The target is a Xanthomonadaceae protein containing a translation elongation factor EFTs/EF1B dimerisation domain.

Target sequence: MNYTDRFIESYVHNGGIGVLIELGVSDPLIVKSDAFRQLAKDLAIHIAAMAPATVDDLMQQPFAKDPELTINKLVAMAADDFRDKIIILRFVRWSTEVQGPLQPEPPKSPAVIYNLRNPR

Starting binder sequence: NELSEELLEEVMEMIREVIQKIIENPLSPGLLKMMLILFHIYLKEIKKVLKDANDDDDDDAEEKIKKIVKNFVVTAVQLYREHIRELEEKQ

All structures and outcomes here come from computer prediction, and none has been tested experimentally.

## Variant 1: I37L, N71E

The starting binder is the first baseline. Its I37, on helix 2, rests against target H13, A48 and A49, while N71, on helix 3, touches target P67. For the I37L/N71E variant, the predicted strength of binding shrinks sharply. No reliable pose emerges, so new contacts cannot be read. Leucine's different branching or the added charge could be responsible.

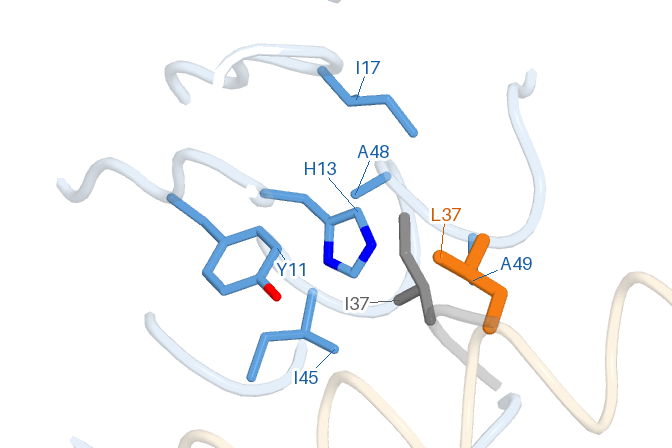
I37L near target H13, A48 and A49, with the old side chain gray, the new one orange and target residues blue. The close-ups each come from a single predicted structure, whose polar contacts are dashed; a bond that most other predictions lack is treated as absent in the text.

## Variant 2: P29Y, L79F

The binder's loop residue P29 grazes target E97, and L79, on helix 3, lies against target M50. Adding P29Y and L79F should make binding weaker. F79 still meets M50, but Y29 finds no steady partner. Binder L38 and H40 gain contacts with target A49 and H13, while K33 loses its hydrogen bond to target T96, which may contribute to the decline.

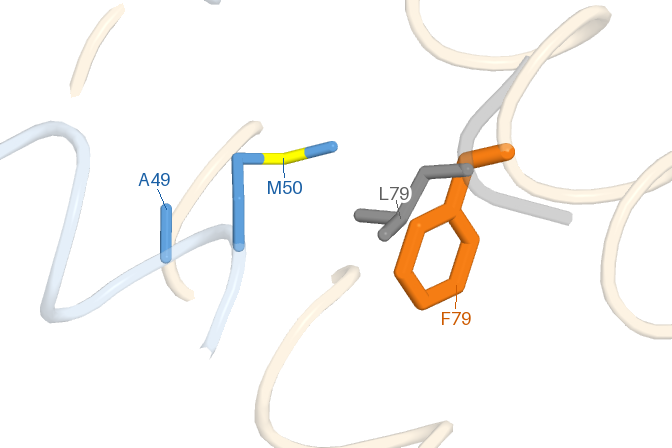
L79F beside target A49 and M50.

## Variant 3: E45L, K67E

Both positions form salt bridges: binder E45, on helix 2, with target K65, and binder K67, on helix 3, with target E68. With E45L and K67E in place, predicted binding falls steeply, and the binder cannot be placed with confidence. One substitution removes a charge and the other reverses one, so lost charge pairing is a likely cause.

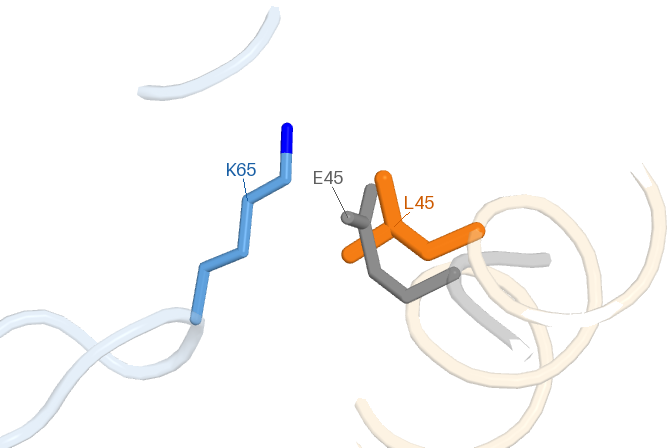
E45L near target K65, with the variant laid onto the baseline pose.

## Variant 4: E45A, V74T

Binder E45 pairs with target K65, and V74, on helix 3, sits against target P67. If E45A and V74T go ahead, the baseline is expected to be the better binder by far. The pose becomes uncertain. Alanine cannot form the salt bridge, and threonine brings a hydroxyl to a nonpolar contact; either could matter.

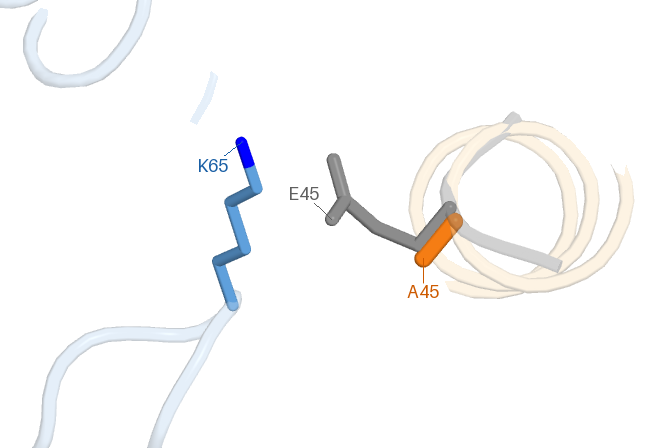
E45A beside target K65.

## Variant 5: G30K, I41D, E45W, N71F

The binder's loop residue G30 brushes target E97. On helix 2, I41 touches target I45 and K65, and E45 pairs with that lysine; N71 meets target P67. These four substitutions send predicted binding far down from the baseline, with no dependable pose. A charge at a hydrophobic contact and a missing salt bridge are both plausible costs.

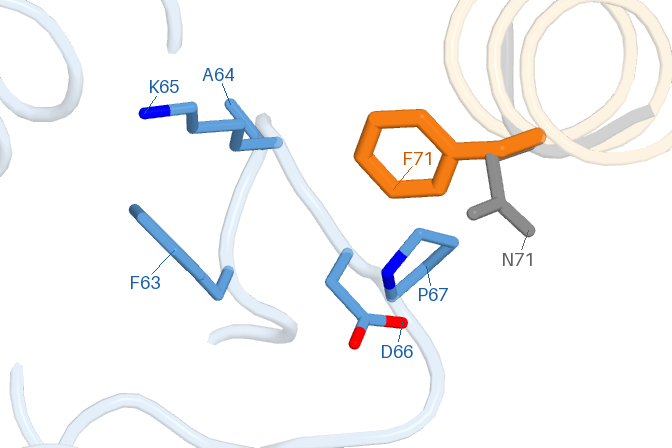
N71F near target A64, K65 and P67, overlaid on the baseline pose.

## Variant 6: D52E, N71F

Binder D52, on helix 2, has no steady target contact, whereas N71 touches target P67. For the D52E/N71F variant, the computed strength of binding drops greatly, and no trustworthy pose remains. Since D52E is a conservative change away from the contacts, the bulky F71 is the likelier culprit, though it is not tested alone.

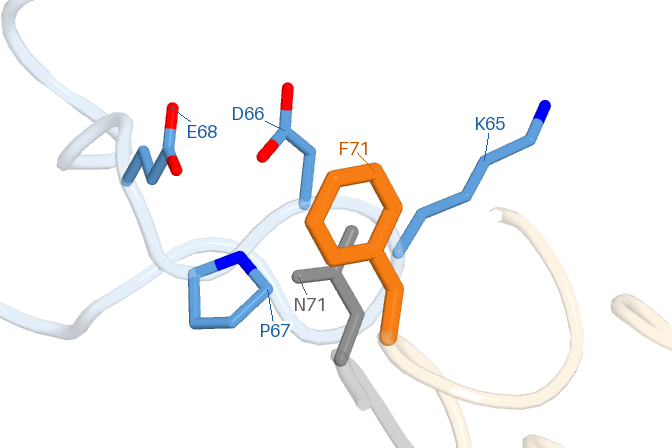
N71F near target D66, P67 and E68, overlaid on the baseline pose.

## Variant 7: L38N, V74Y

Binder L38, on helix 2, only just reaches target A64, and V74 lies against target P67. Adding L38N and V74Y should make binding much weaker. The binder has no well-defined placement. Asparagine may be too polar for its surroundings, or tyrosine too large for valine's place.

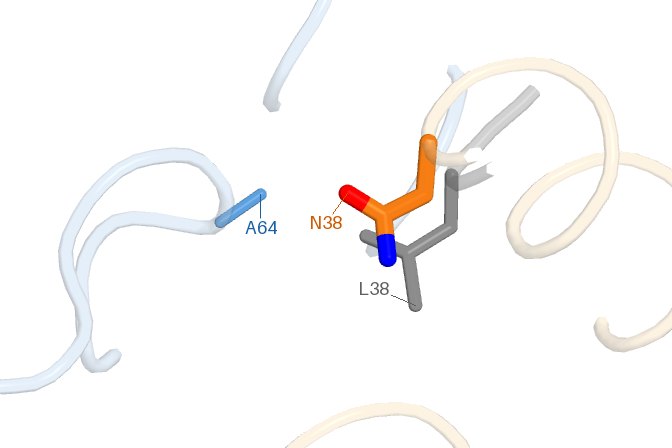
L38N near target A64, overlaid on the baseline pose.

## Variant 8: P29R, I41D

Binder P29 lightly touches target E97, while I41 nestles against target I45 and K65. With P29R and I41D in place, predicted binding falls a long way, leaving no reliable pose. Both variants containing I41D fare this way, suggesting that a nearby lysine does not compensate for putting aspartate against target I45.

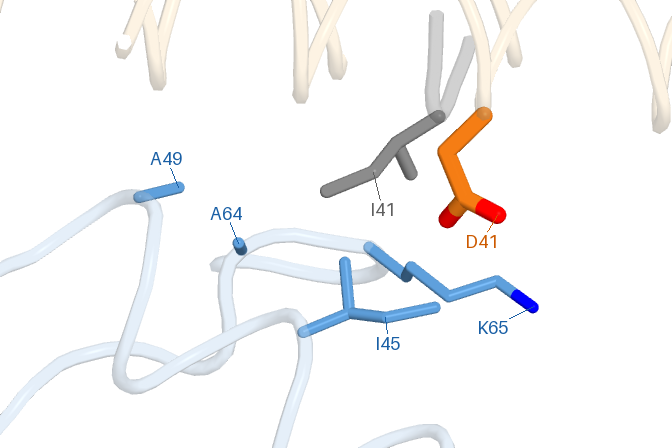
I41D among target I45, A49, A64 and K65.

## Variant 9: L38M, V74L

Binder L38 skims target A64, and V74 contacts target P67. If L38M and V74L go ahead, the baseline is predicted to remain much the better binder. The pose is again unresolved. Both substitutions stay hydrophobic, so shape may matter, but the contacts do not explain so large a loss.

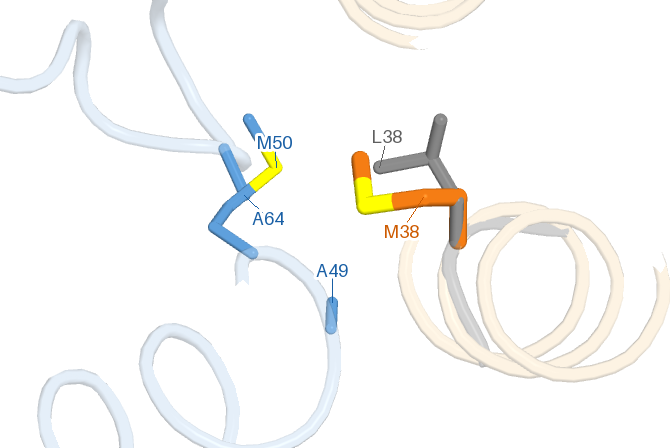
L38M near target A49, M50 and A64.

## Variant 10: K33R, L38V, I41Y, L79I

Binder K33, on helix 2, hydrogen-bonds to target T96 and forms a salt bridge with E97. L38 grazes target A64, I41 meets I45 and K65, and L79 meets M50. Together, these substitutions bring predicted binding down from the baseline.

R33 trades its polar partners for target G16 and I17, and V38 brushes A49. Y41 keeps the old contacts and adds a hydrogen bond to target D42, while I79 stays on M50. Binder G30 gains a backbone hydrogen bond to E97, but M34 loses target A51 and T75 loses M50. The losses apparently outweigh the gains.

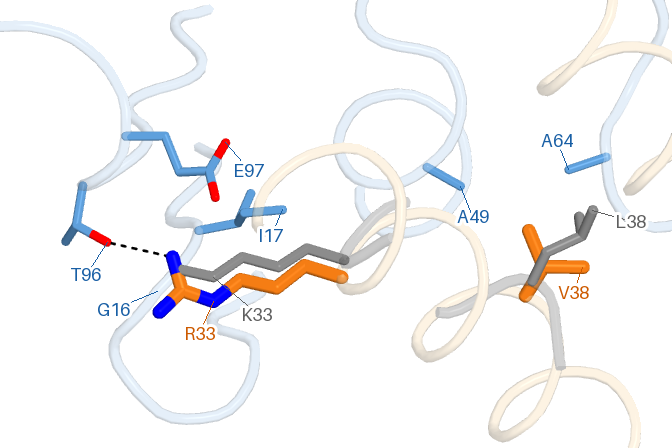
K33R and L38V with target G16, I17, A49, A64, T96 and E97.

## Variant 11: M34Y, T75F

Binder M34, on helix 2, covers target A49, M50 and A51, while T75, on helix 3, touches M50 and A64. For the M34Y/T75F variant, the modelled strength of binding shrinks drastically, and no credible pose is found. Two rigid rings around M50 may crowd the interface.

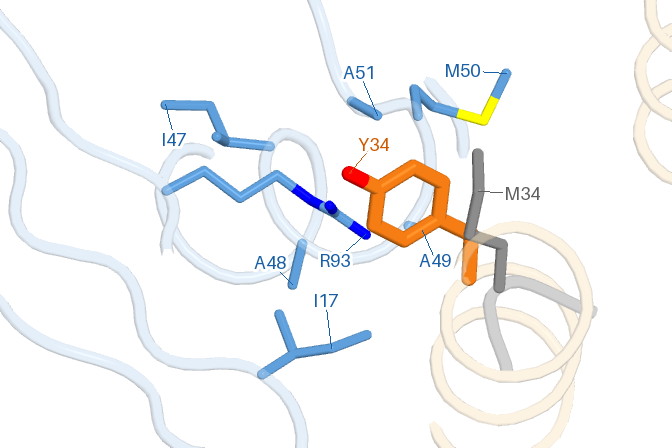
M34Y near target A49, M50 and A51, overlaid on the baseline pose.

## Variant 12: M34Y, I37Y, H40T, T75I

Binder M34 and I37 share target A49, with I37 also reaching H13 and A48. H40, on helix 2, grazes H13, and T75 meets M50 and A64. Adding these four substitutions should make binding far weaker. No pose is convincing. M34Y features in a second large loss, hinting that a ring fits poorly there, although other substitutions accompany it each time.

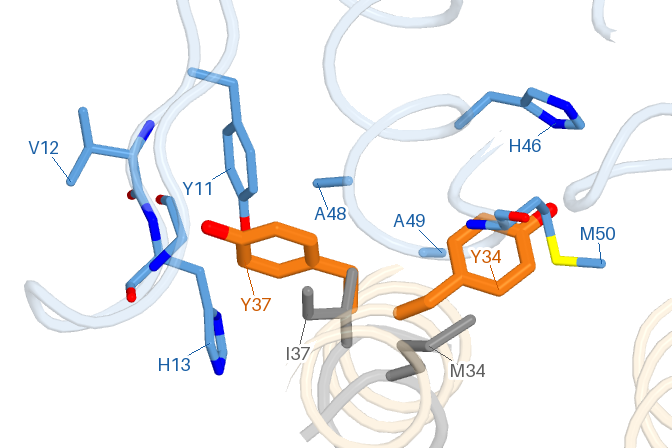
M34Y and I37Y near target H13, A48, A49 and M50, overlaid on the baseline pose.

## Variant 13: M34R, E82K

Binder M34 lies across target A49, M50 and A51, while E82, on helix 3, has no steady partner. With M34R and E82K in place, predicted binding rises, and this variant becomes the baseline.

R34 touches A49 and hydrogen-bonds to its backbone, despite the like charge of target R93 nearby. K82 takes over the contacts with M50 and A51 and hydrogen-bonds to the A51 backbone. Binder Q78 gains target P62, while K33 stops packing against E97 and T75 against M50. Long, flexible side chains probably suit this patch because they can lie along it and donate hydrogen bonds to backbone carbonyls. Neither substitution can be credited alone.

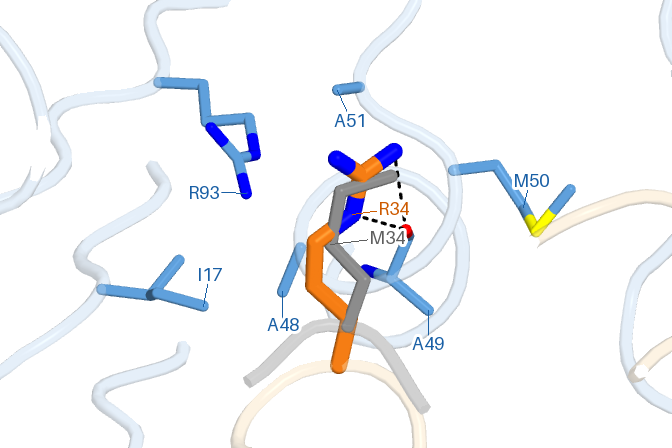
M34R among target A49, M50, A51 and R93.

## Variant 14: K33I, V74A, Q78K, K82M

Binder K33 pairs with target E97. Along helix 3, V74 touches target P67, Q78 touches P62, and K82 binds M50 and A51. If these substitutions go ahead, the baseline is expected to be the better binder. I33 reaches target I17, but A74 loses steady contact, K78 only brushes the two prolines, and M82 keeps just M50. A looser grip by helix 3 plausibly explains the decline.

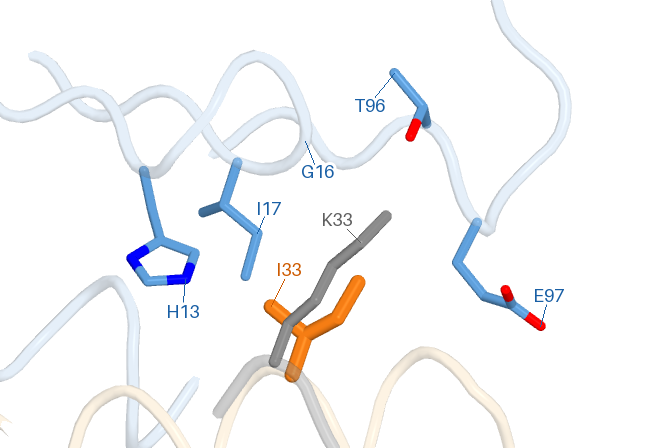
K33I near target I17, T96 and E97.

## Variant 15: P29G, K33L, L36D, I37V

Binder P29 grazes target E97, with which K33 forms a salt bridge. On helix 2, L36 skims target H13, and I37 contacts H13, A48 and A49. These substitutions move predicted binding up from the baseline, and all four are carried forward.

G29 has no steady contact. L33 fits against target G16, I17 and E97, and the backbones of L32 and L33 hydrogen-bond to E97. D36 hydrogen-bonds to target H13 and N14, V37 adds I45 to its contacts, and H40 settles against H13. R34 loses its packing against A49, as does K82 against A51. The new hydrogen bonds and hydrophobic contacts likely more than replace the salt bridge.

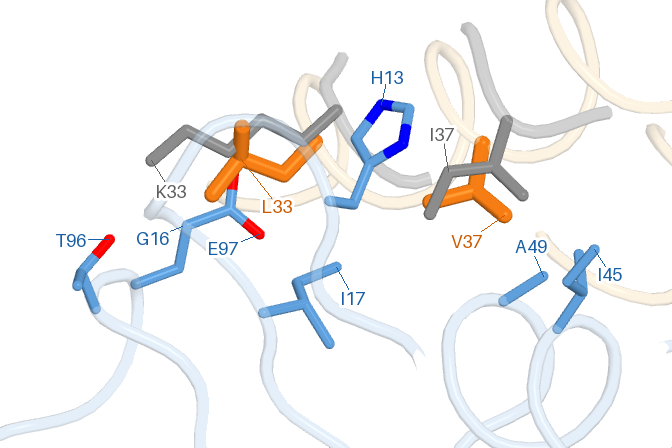
I37V and K33L among target H13, G16, I17, I45, A49 and E97.

## Variant 16: L32F, V37I

Binder L32, on helix 2, hydrogen-bonds to target E97 through its backbone, and V37 touches target H13, I45, A48 and A49. For the L32F/V37I variant, the predicted strength of binding grows, making it the new baseline.

The pose shifts. F32 keeps the hydrogen bond and rests against target P107, K108 and P110, while the restored I37 exchanges I45 for Y11. Binder G29 forms a backbone hydrogen bond with target G100, F39 meets Y114, and R34 regains packing against A49 as L38 loses it. Aromatic rings stack well against prolines, so F32 may help recruit the target's C-terminal stretch, though its effect is not isolated.

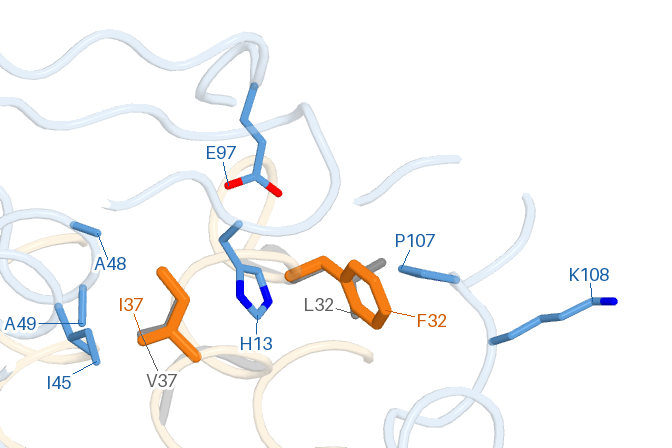
V37I and L32F with target H13, A48, A49, P107 and K108, the old binder laid onto the new pose.

## Variant 17: G30E, Q78I

Binder G30 lightly touches target E97, V98 and Q99, and Q78 sits against target P62. Adding G30E and Q78I should make binding weaker. I78 keeps P62, and E30 gains a salt bridge to target R93 and a hydrogen bond to S95. However, the pose shifts: G29 loses its bond to G100, and F32 loses both its bond to E97 and its contact with P107. The new salt bridge seems to come at the expense of a better fit to the target's loop.

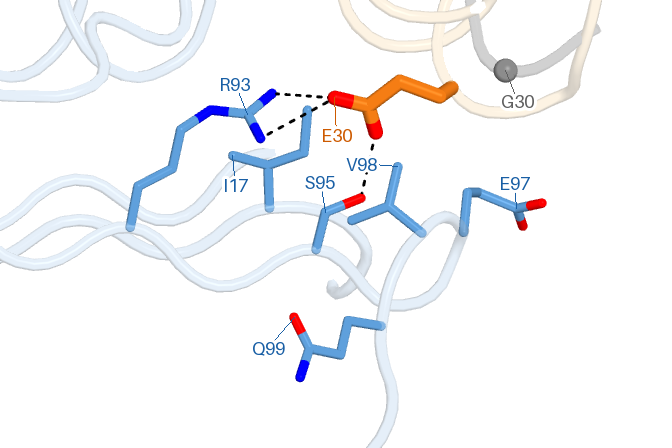
G30E near target R93, S95 and E97.

## Variant 18: I37Y, L38V

Binder I37 fits against target Y11, H13, A48 and A49, and L38 brushes A49 and A64. With I37Y and L38V in place, predicted binding falls sharply, and the pose becomes unreliable. L38V retains a pose in variant 10, whereas neither I37Y variant does, suggesting that tyrosine overfills this site.

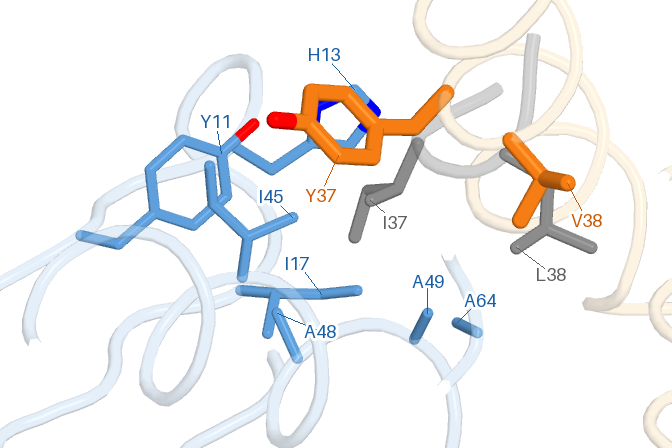
I37Y and L38V among target Y11, H13, A48, A49 and A64.

## The final design

Variant 16 is the best overall, with a confidently modelled interface and far better predicted binding than the start. It carries P29G, L32F, K33L, M34R, L36D and E82K.

Final binder sequence: NELSEELLEEVMEMIREVIQKIIENPLSGGLFLRMDILFHIYLKEIKKVLKDANDDDDDDAEEKIKKIVKNFVVTAVQLYRKHIRELEEKQ

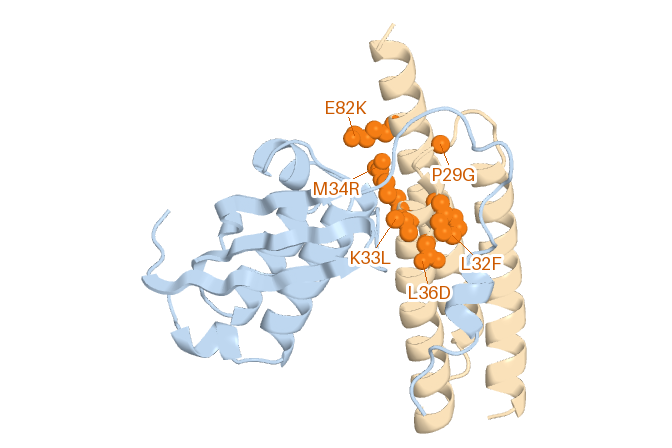
The final complex, with the target pale blue, the binder pale orange and side chains that differ from the start as orange spheres.

## What the target wants

The predictions favor a hydrophobic core on binder helix 2: isoleucine or valine at 37 against target H13, A48 and A49, I41 against I45, and L33 against G16 and I17. Beside it, they favor an aromatic F32 against P107 and P110, with glycines at 29 and 30 along the target's loop.

The favored polar contacts are binder D36 with target H13 and N14, R34 with the A49 backbone, and Y42 with the A64 and K65 backbone, along with salt bridges from E45 to K65 and K67 to E68. On helix 3, modestly sized N71, V74 and T75 suit target P67, A64 and M50. K82 arrives with a gain but makes no clear final contact.

The predictions argue against rings at binder positions 34, 37, 71, 74 and 75, aspartate at 41, glutamate at 30, and removal of the salt bridges at 45 and 67. Because every variant combines substitutions, these preferences remain inferences.